The starting design is a 74-residue minibinder against an archaeal YgiT-type zinc finger.

Target sequence: MKPGLCQFCKGTMKEGKTEFIAHVRDQVIVIKDIPAFVCERCGEAWFSYETSEKIDKVMQDVHAGTICVRPLAAGEIELPA

Starting binder: GPSPEDRFVSVERLDDGSFLLELYAKDRGIRFPGLFSPEERVTAEAVRRLAERRARRYGAELVPEAPEPYYYLQ

The binder's third strand runs alongside a target strand, with P33 and L35 forming backbone hydrogen bonds to target F47. Nearby, binder I30 and F32 cover a hydrophobic patch made of target F20, A22, F47 and I55. The binder's first helix presents arginines to target E53 and D56, and its second helix rests against target F8.

All structures and outcomes here are computed predictions, untested by experiment. Each mutant is built from, and compared with, the best design so far, called the working design.

## L20F/F32Y/G34R

Binder L20 touches target Q7 and W46, F32 sits on the hydrophobic patch, and G34 grazes target W46 and F47. The mutant ranks far worse and has no reliable placement on the target. Added bulk may crowd the paired strands, though no single replacement can be blamed.

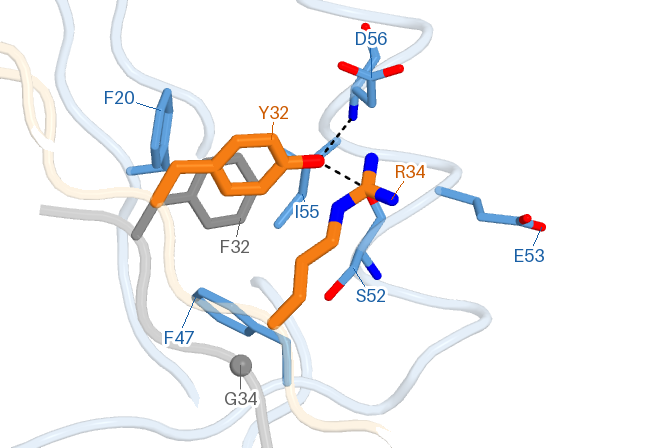
F32Y and G34R near target F20, F47 and I55, with old side chains gray, new ones orange and target residues blue. Each close-up shows one of several predicted models, with close polar atoms joined by dashes; the discussion ignores those that don't recur across predictions.

## I30W/G34Y/Y70Q

Binder I30 lies against target F20 and A22, G34 is close to target W46, and Y70 touches target F8. This combination underperforms badly in silico, leaving the binding mode uncertain. Two large rings may be more than the third strand can fit against the target.

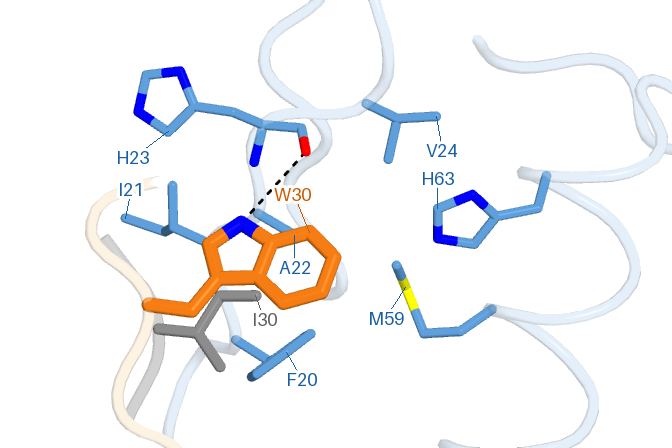
I30W beside target F20, I21, A22 and H23.

## R41K

R41, in a binder loop, has no consistent contact with the target. The mutant ranks about the same and is not kept. Lysine finds no partner either, and it preserves the charge, which probably explains the indifference.

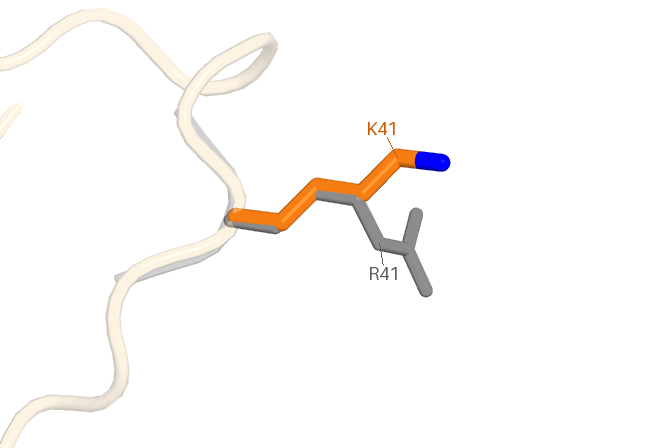
R41K, with no target residue near enough to draw.

## I30N/R31L/F32W

Binder I30 and F32 cover the hydrophobic patch, while R31 between them forms a salt bridge with target E44. Predicted binding is far worse, and no dependable complex emerges. Plausible causes include a polar amide on a nonpolar surface, the lost charge pair and the bulk of tryptophan.

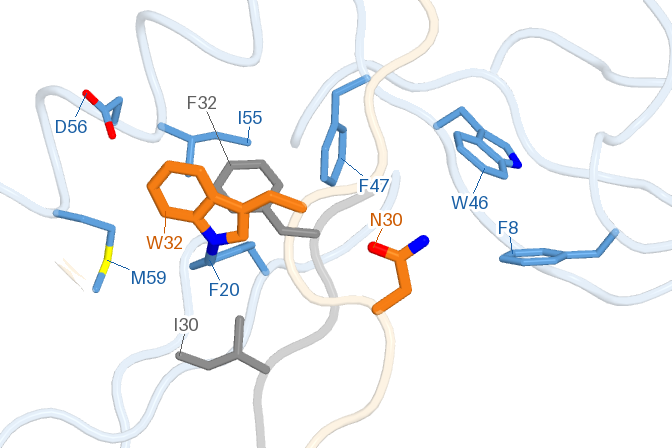
F32W and I30N among target F20, W46, F47 and I55.

## F32E/E40A/R57M

Besides F32 on the patch, this mutant changes binder E40, which hydrogen-bonds to the backbone of target Y49 and E50, and binder R57, which reaches target D56, Q60 and H63. It ranks far worse, without a settled pose. Burying a carboxylate is probably costly, and the other replacements remove side chains that make hydrogen bonds.

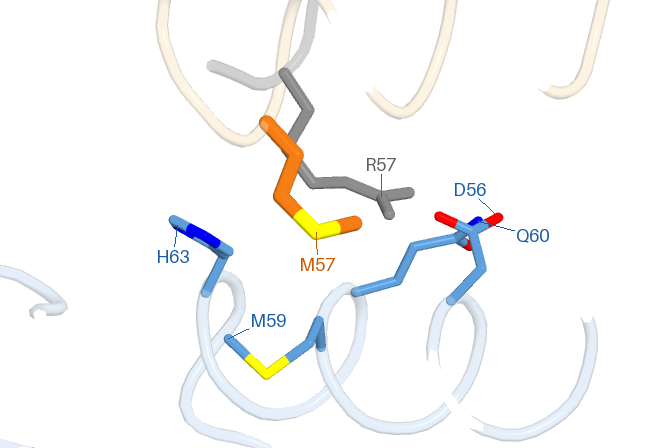
R57M beside target D56, M59, Q60 and H63.

## R28K

Binder loop residue R28 only brushes target H23. The ranking is essentially unchanged, so arginine stays. Lysine makes the same glancing contact, and new contacts elsewhere, from binder E40 to target M1 and binder R53 to target D56, bring no evident benefit.

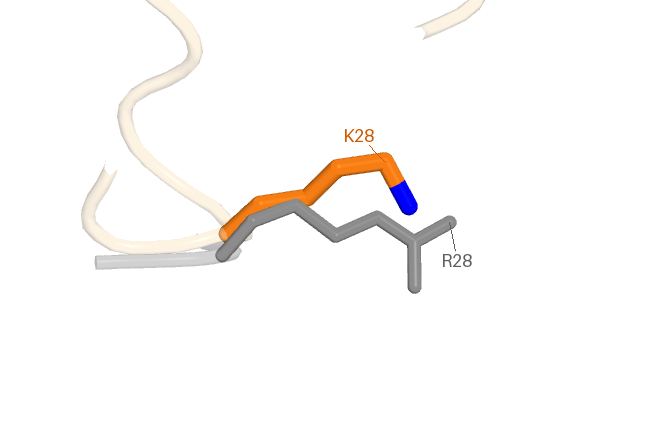
R28K, with no target residue close enough to show.

## L14G/R53K/Y70F

Binder L14 touches target Q7, R53 forms salt bridges with target E53 and D56, and Y70 meets target F8. The mutant underperforms by a wide margin in silico and cannot be placed reliably. Glycine may destabilize the first strand, and lysine may bridge two acids less well than arginine does.

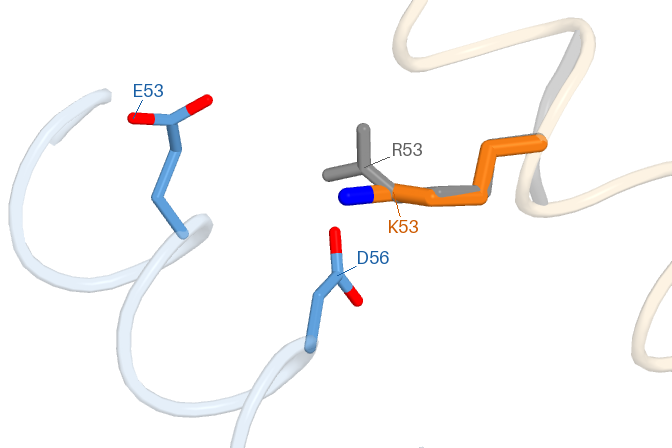
R53K facing target E53 and D56.

## F32S/L50T/Y70I

Binder F32 rests on the patch, L50 on target Y49 and Y70 on target F8. This mutant is predicted to bind far worse, and its pose is unresolved. Small polar side chains at 32 and 50 likely give up hydrophobic cover in two places at once.

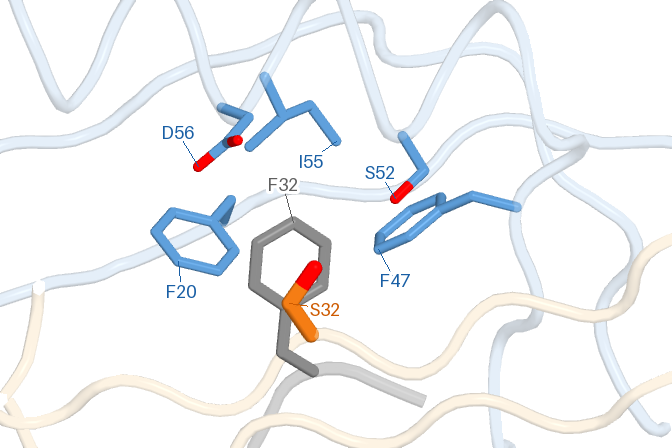
F32S near target F20, F47, S52 and I55.

## R28L/I30V/F32M

Binder R28 skims target H23, just beyond the patch where I30 and F32 sit. The mutant ranks better and becomes the working design.

L28 now forms a backbone hydrogen bond with target H23. V30 keeps the contacts with target F20 and A22, while M32 retains only target F20. Elsewhere, binder E39 and E40 reach the target's N terminus, and binder A46 meets target Y49. Slimmer side chains that remain hydrophobic may let the backbones settle together, but the credit belongs to the set as a whole.

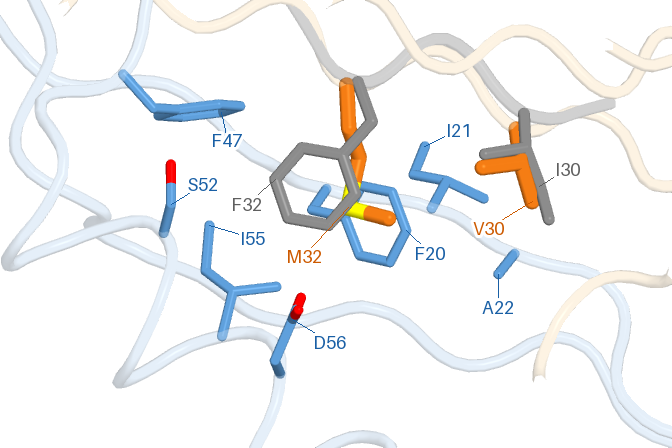
F32M and I30V against target F20, A22, F47 and I55.

## Y70Q

Y70, in the binder's second helix, leans on target F8. The mutant performs on a par with the working design in silico and is set aside. Q70 makes no lasting contact, so the ring appears dispensable. This suggests that the strand replacements were the trouble in I30W/G34Y/Y70Q.

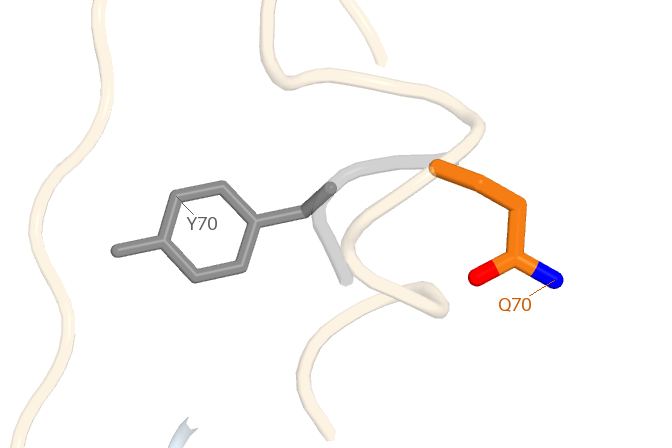
Y70Q, with the old binder overlaid on the new pose and no target residue close enough to draw.

## L28K/R53L/R54K

Binder L28 bonds to the backbone of target H23, R53 pairs with target E53 and D56, and R54 also pairs with D56. The result ranks far worse, with no trustworthy pose. Losing the salt bridges of R53 is a reasonable suspect, although its effect is not isolated.

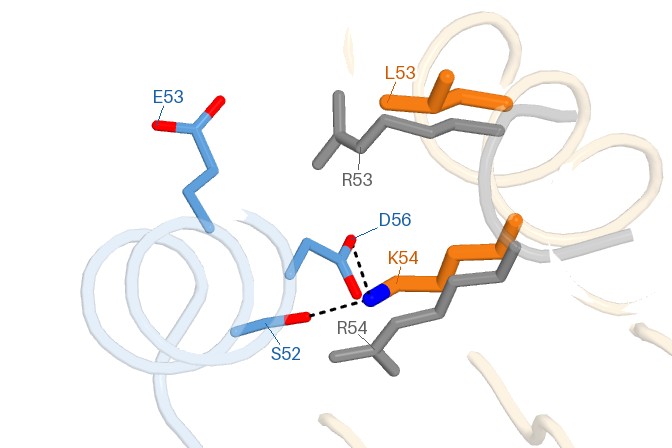
R54K and R53L beside target S52, E53 and D56.

## M32P

Binder M32 touches target F20 from within the third strand. This single replacement makes predicted binding far worse and leaves the complex ill defined. Proline lacks an amide hydrogen and restricts the backbone, so it probably distorts the strand next to its pairing with target F47.

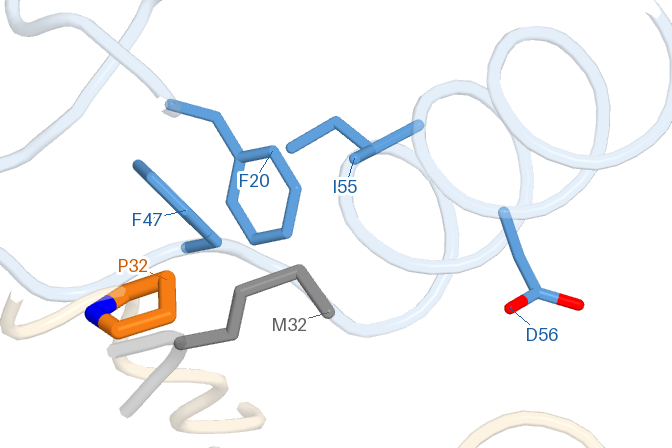
M32P near target F20, F47, I55 and D56.

## R54L

R54, in the binder's first helix, lies against target D56 and forms a salt bridge with it. The mutant far outperforms the working design in silico and takes its place.

L54 still touches target D56, without the charge pair. Binder M32 gains contacts with target F47 and S52, and binder P33 with target F47, while binder R53 and R57 lose some of their contact with target D56. Leucine is cheaper to bury than arginine and may let the neighboring strand sit more snugly. A salt bridge is not always the best use of a position.

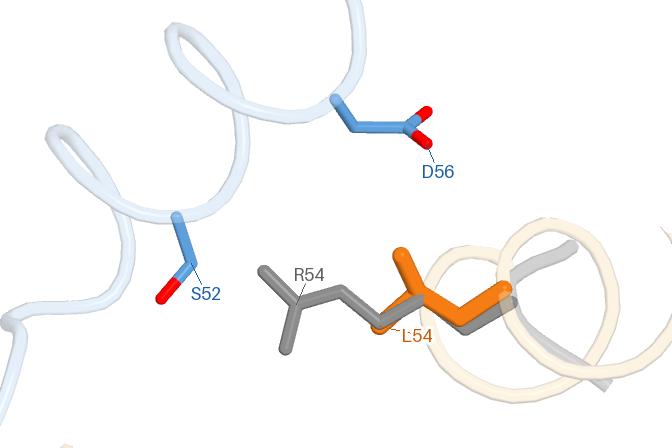
R54L next to target S52 and D56.

## R56A

Binder R56 belongs to the same helix but does not engage the target. Predicted binding hardly changes, and the replacement is not adopted. Alanine also stays out of contact, as expected for a position outside the interface.

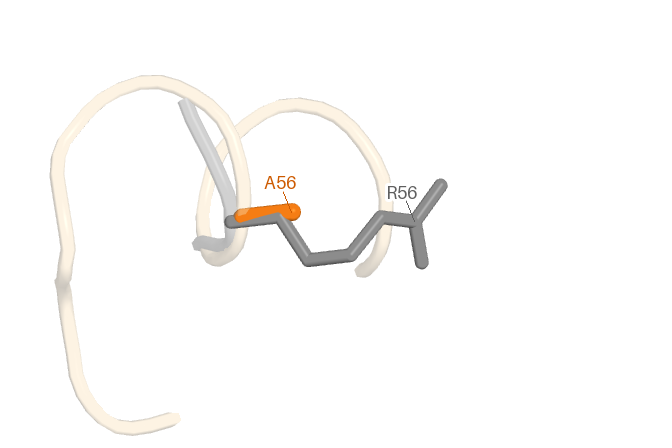
R56A, with no target residue within drawing range.

## E22F/R31K/F36G

Binder E22 lightly touches target F8 and W46, R31 pairs with target E44, and F36 lies across target S48, Y49 and S52. The mutant ranks far worse.

F22 contacts target F8 and K31 keeps the salt bridge, but G36 scarcely reaches target Y49. Binder E40 also leaves target S48 and ends up near the like charge of target E50. Removing the F36 ring seems the likeliest cause, since glycine both sacrifices packing and loosens a strand.

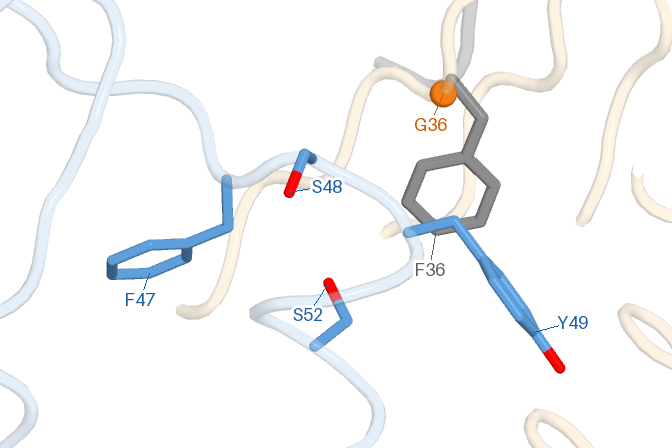
F36G beside target F47, S48, Y49 and S52.

## L20W/V30Y/E39V

Binder L20 contacts target Q7 and W46, V30 contacts target F20 and A22, and E39 now only grazes target M1 and K2. In silico, this mutant underperforms heavily.

W20 keeps the same partners, Y30 adds target I21, and V39 rests on target M1. However, the backbone bond from binder L28 to target H23 disappears, as does the packing of binder L14 on target Q7 and binder P33 on target F47. The larger rings may be wedging the chains apart.

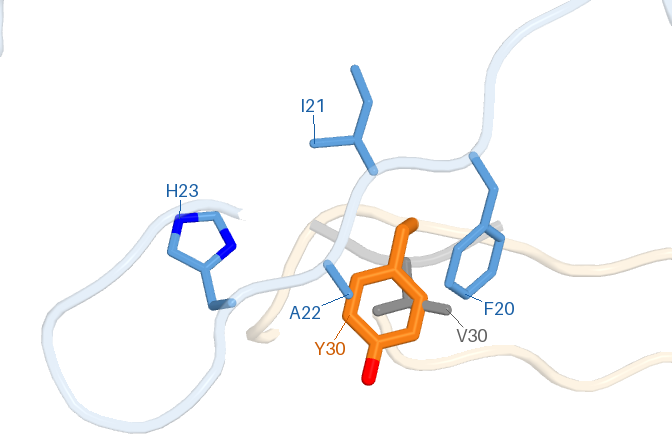
V30Y against target F20, I21, A22 and H23.

## E22F/E39D/P69W

Binder E22 sits at the edge of target F8 and W46, E39 is near target M1 and K2, and P69 has no regular partner. The mutant is predicted to bind better, and all three replacements are carried forward.

F22 packs against both target rings, and D39 hydrogen-bonds to the backbone of target M1, while binder E40 gives up contacts with target M1 and E50. W69 still makes no consistent contact, so contacts explain no role for it. An aromatic ring plausibly suits position 22 better than an acid does, but it is never tested alone and did not rescue E22F/R31K/F36G.

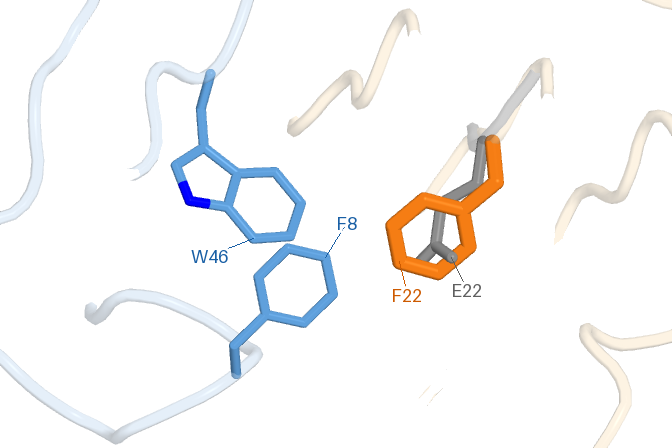
E22F with target F8 and W46.

## L28D/F36D/Q74L

Binder L28 touches target H23 and bonds to its backbone, F36 covers target S48, Y49 and S52, and Q74 meets target F8. The mutant ranks far worse and yields no convincing complex. Aspartate is costly to bury and poorly suited to strands, which would fit the earlier poor result when F36 lost its ring.

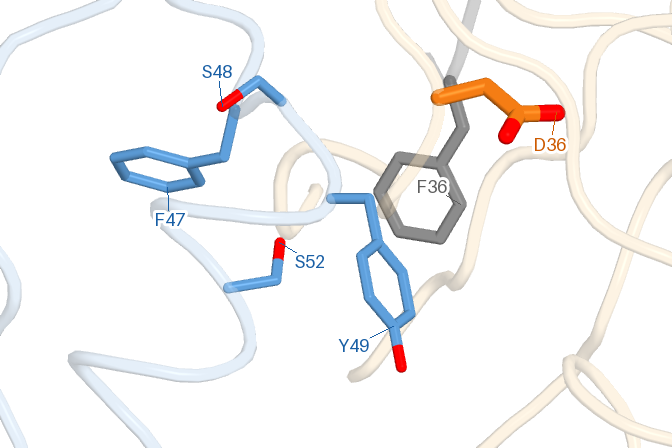
F36D, overlaid on the earlier design's pose, near target F47, S48, Y49 and S52.

## The resulting design

The best design is R28L/I30V/F32M combined with R54L and E22F/E39D/P69W. It ranks far better than the start, and its interface is predicted with confidence.

Final binder: GPSPEDRFVSVERLDDGSFLLFLYAKDLGVRMPGLFSPDERVTAEAVRRLAERLARRYGAELVPEAPEWYYYLQ

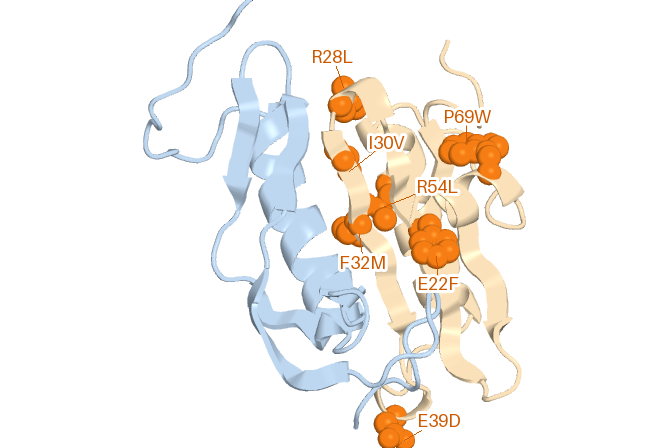
The whole final complex, with the target pale blue, the binder pale orange and side chains that differ from the start as orange spheres.

The predictions favor a binder that preserves its backbone bonds, from P33 and L35 to target F47 and from L28 to target H23. The patch around target F20 is best served by moderate hydrophobic side chains, here binder V30 and M32, with binder R31 supplying a positive charge for target E44. Aromatic rings appear to suit binder position 36, against target Y49, and position 22, against target F8 and W46. Facing the acidic stretch of the target helix, the favored binder keeps arginines at 53 and 57 but has leucine at 54, the only gain traced to a single replacement.

The replacements tested alone at binder positions 41, 56 and 70 make little difference. The predictions argue directly against proline at 32. On the weaker evidence of combined replacements, they also disfavor large rings or polar side chains at 30 and 32, added bulk at 20 and 34, and the loss of F36 or R53.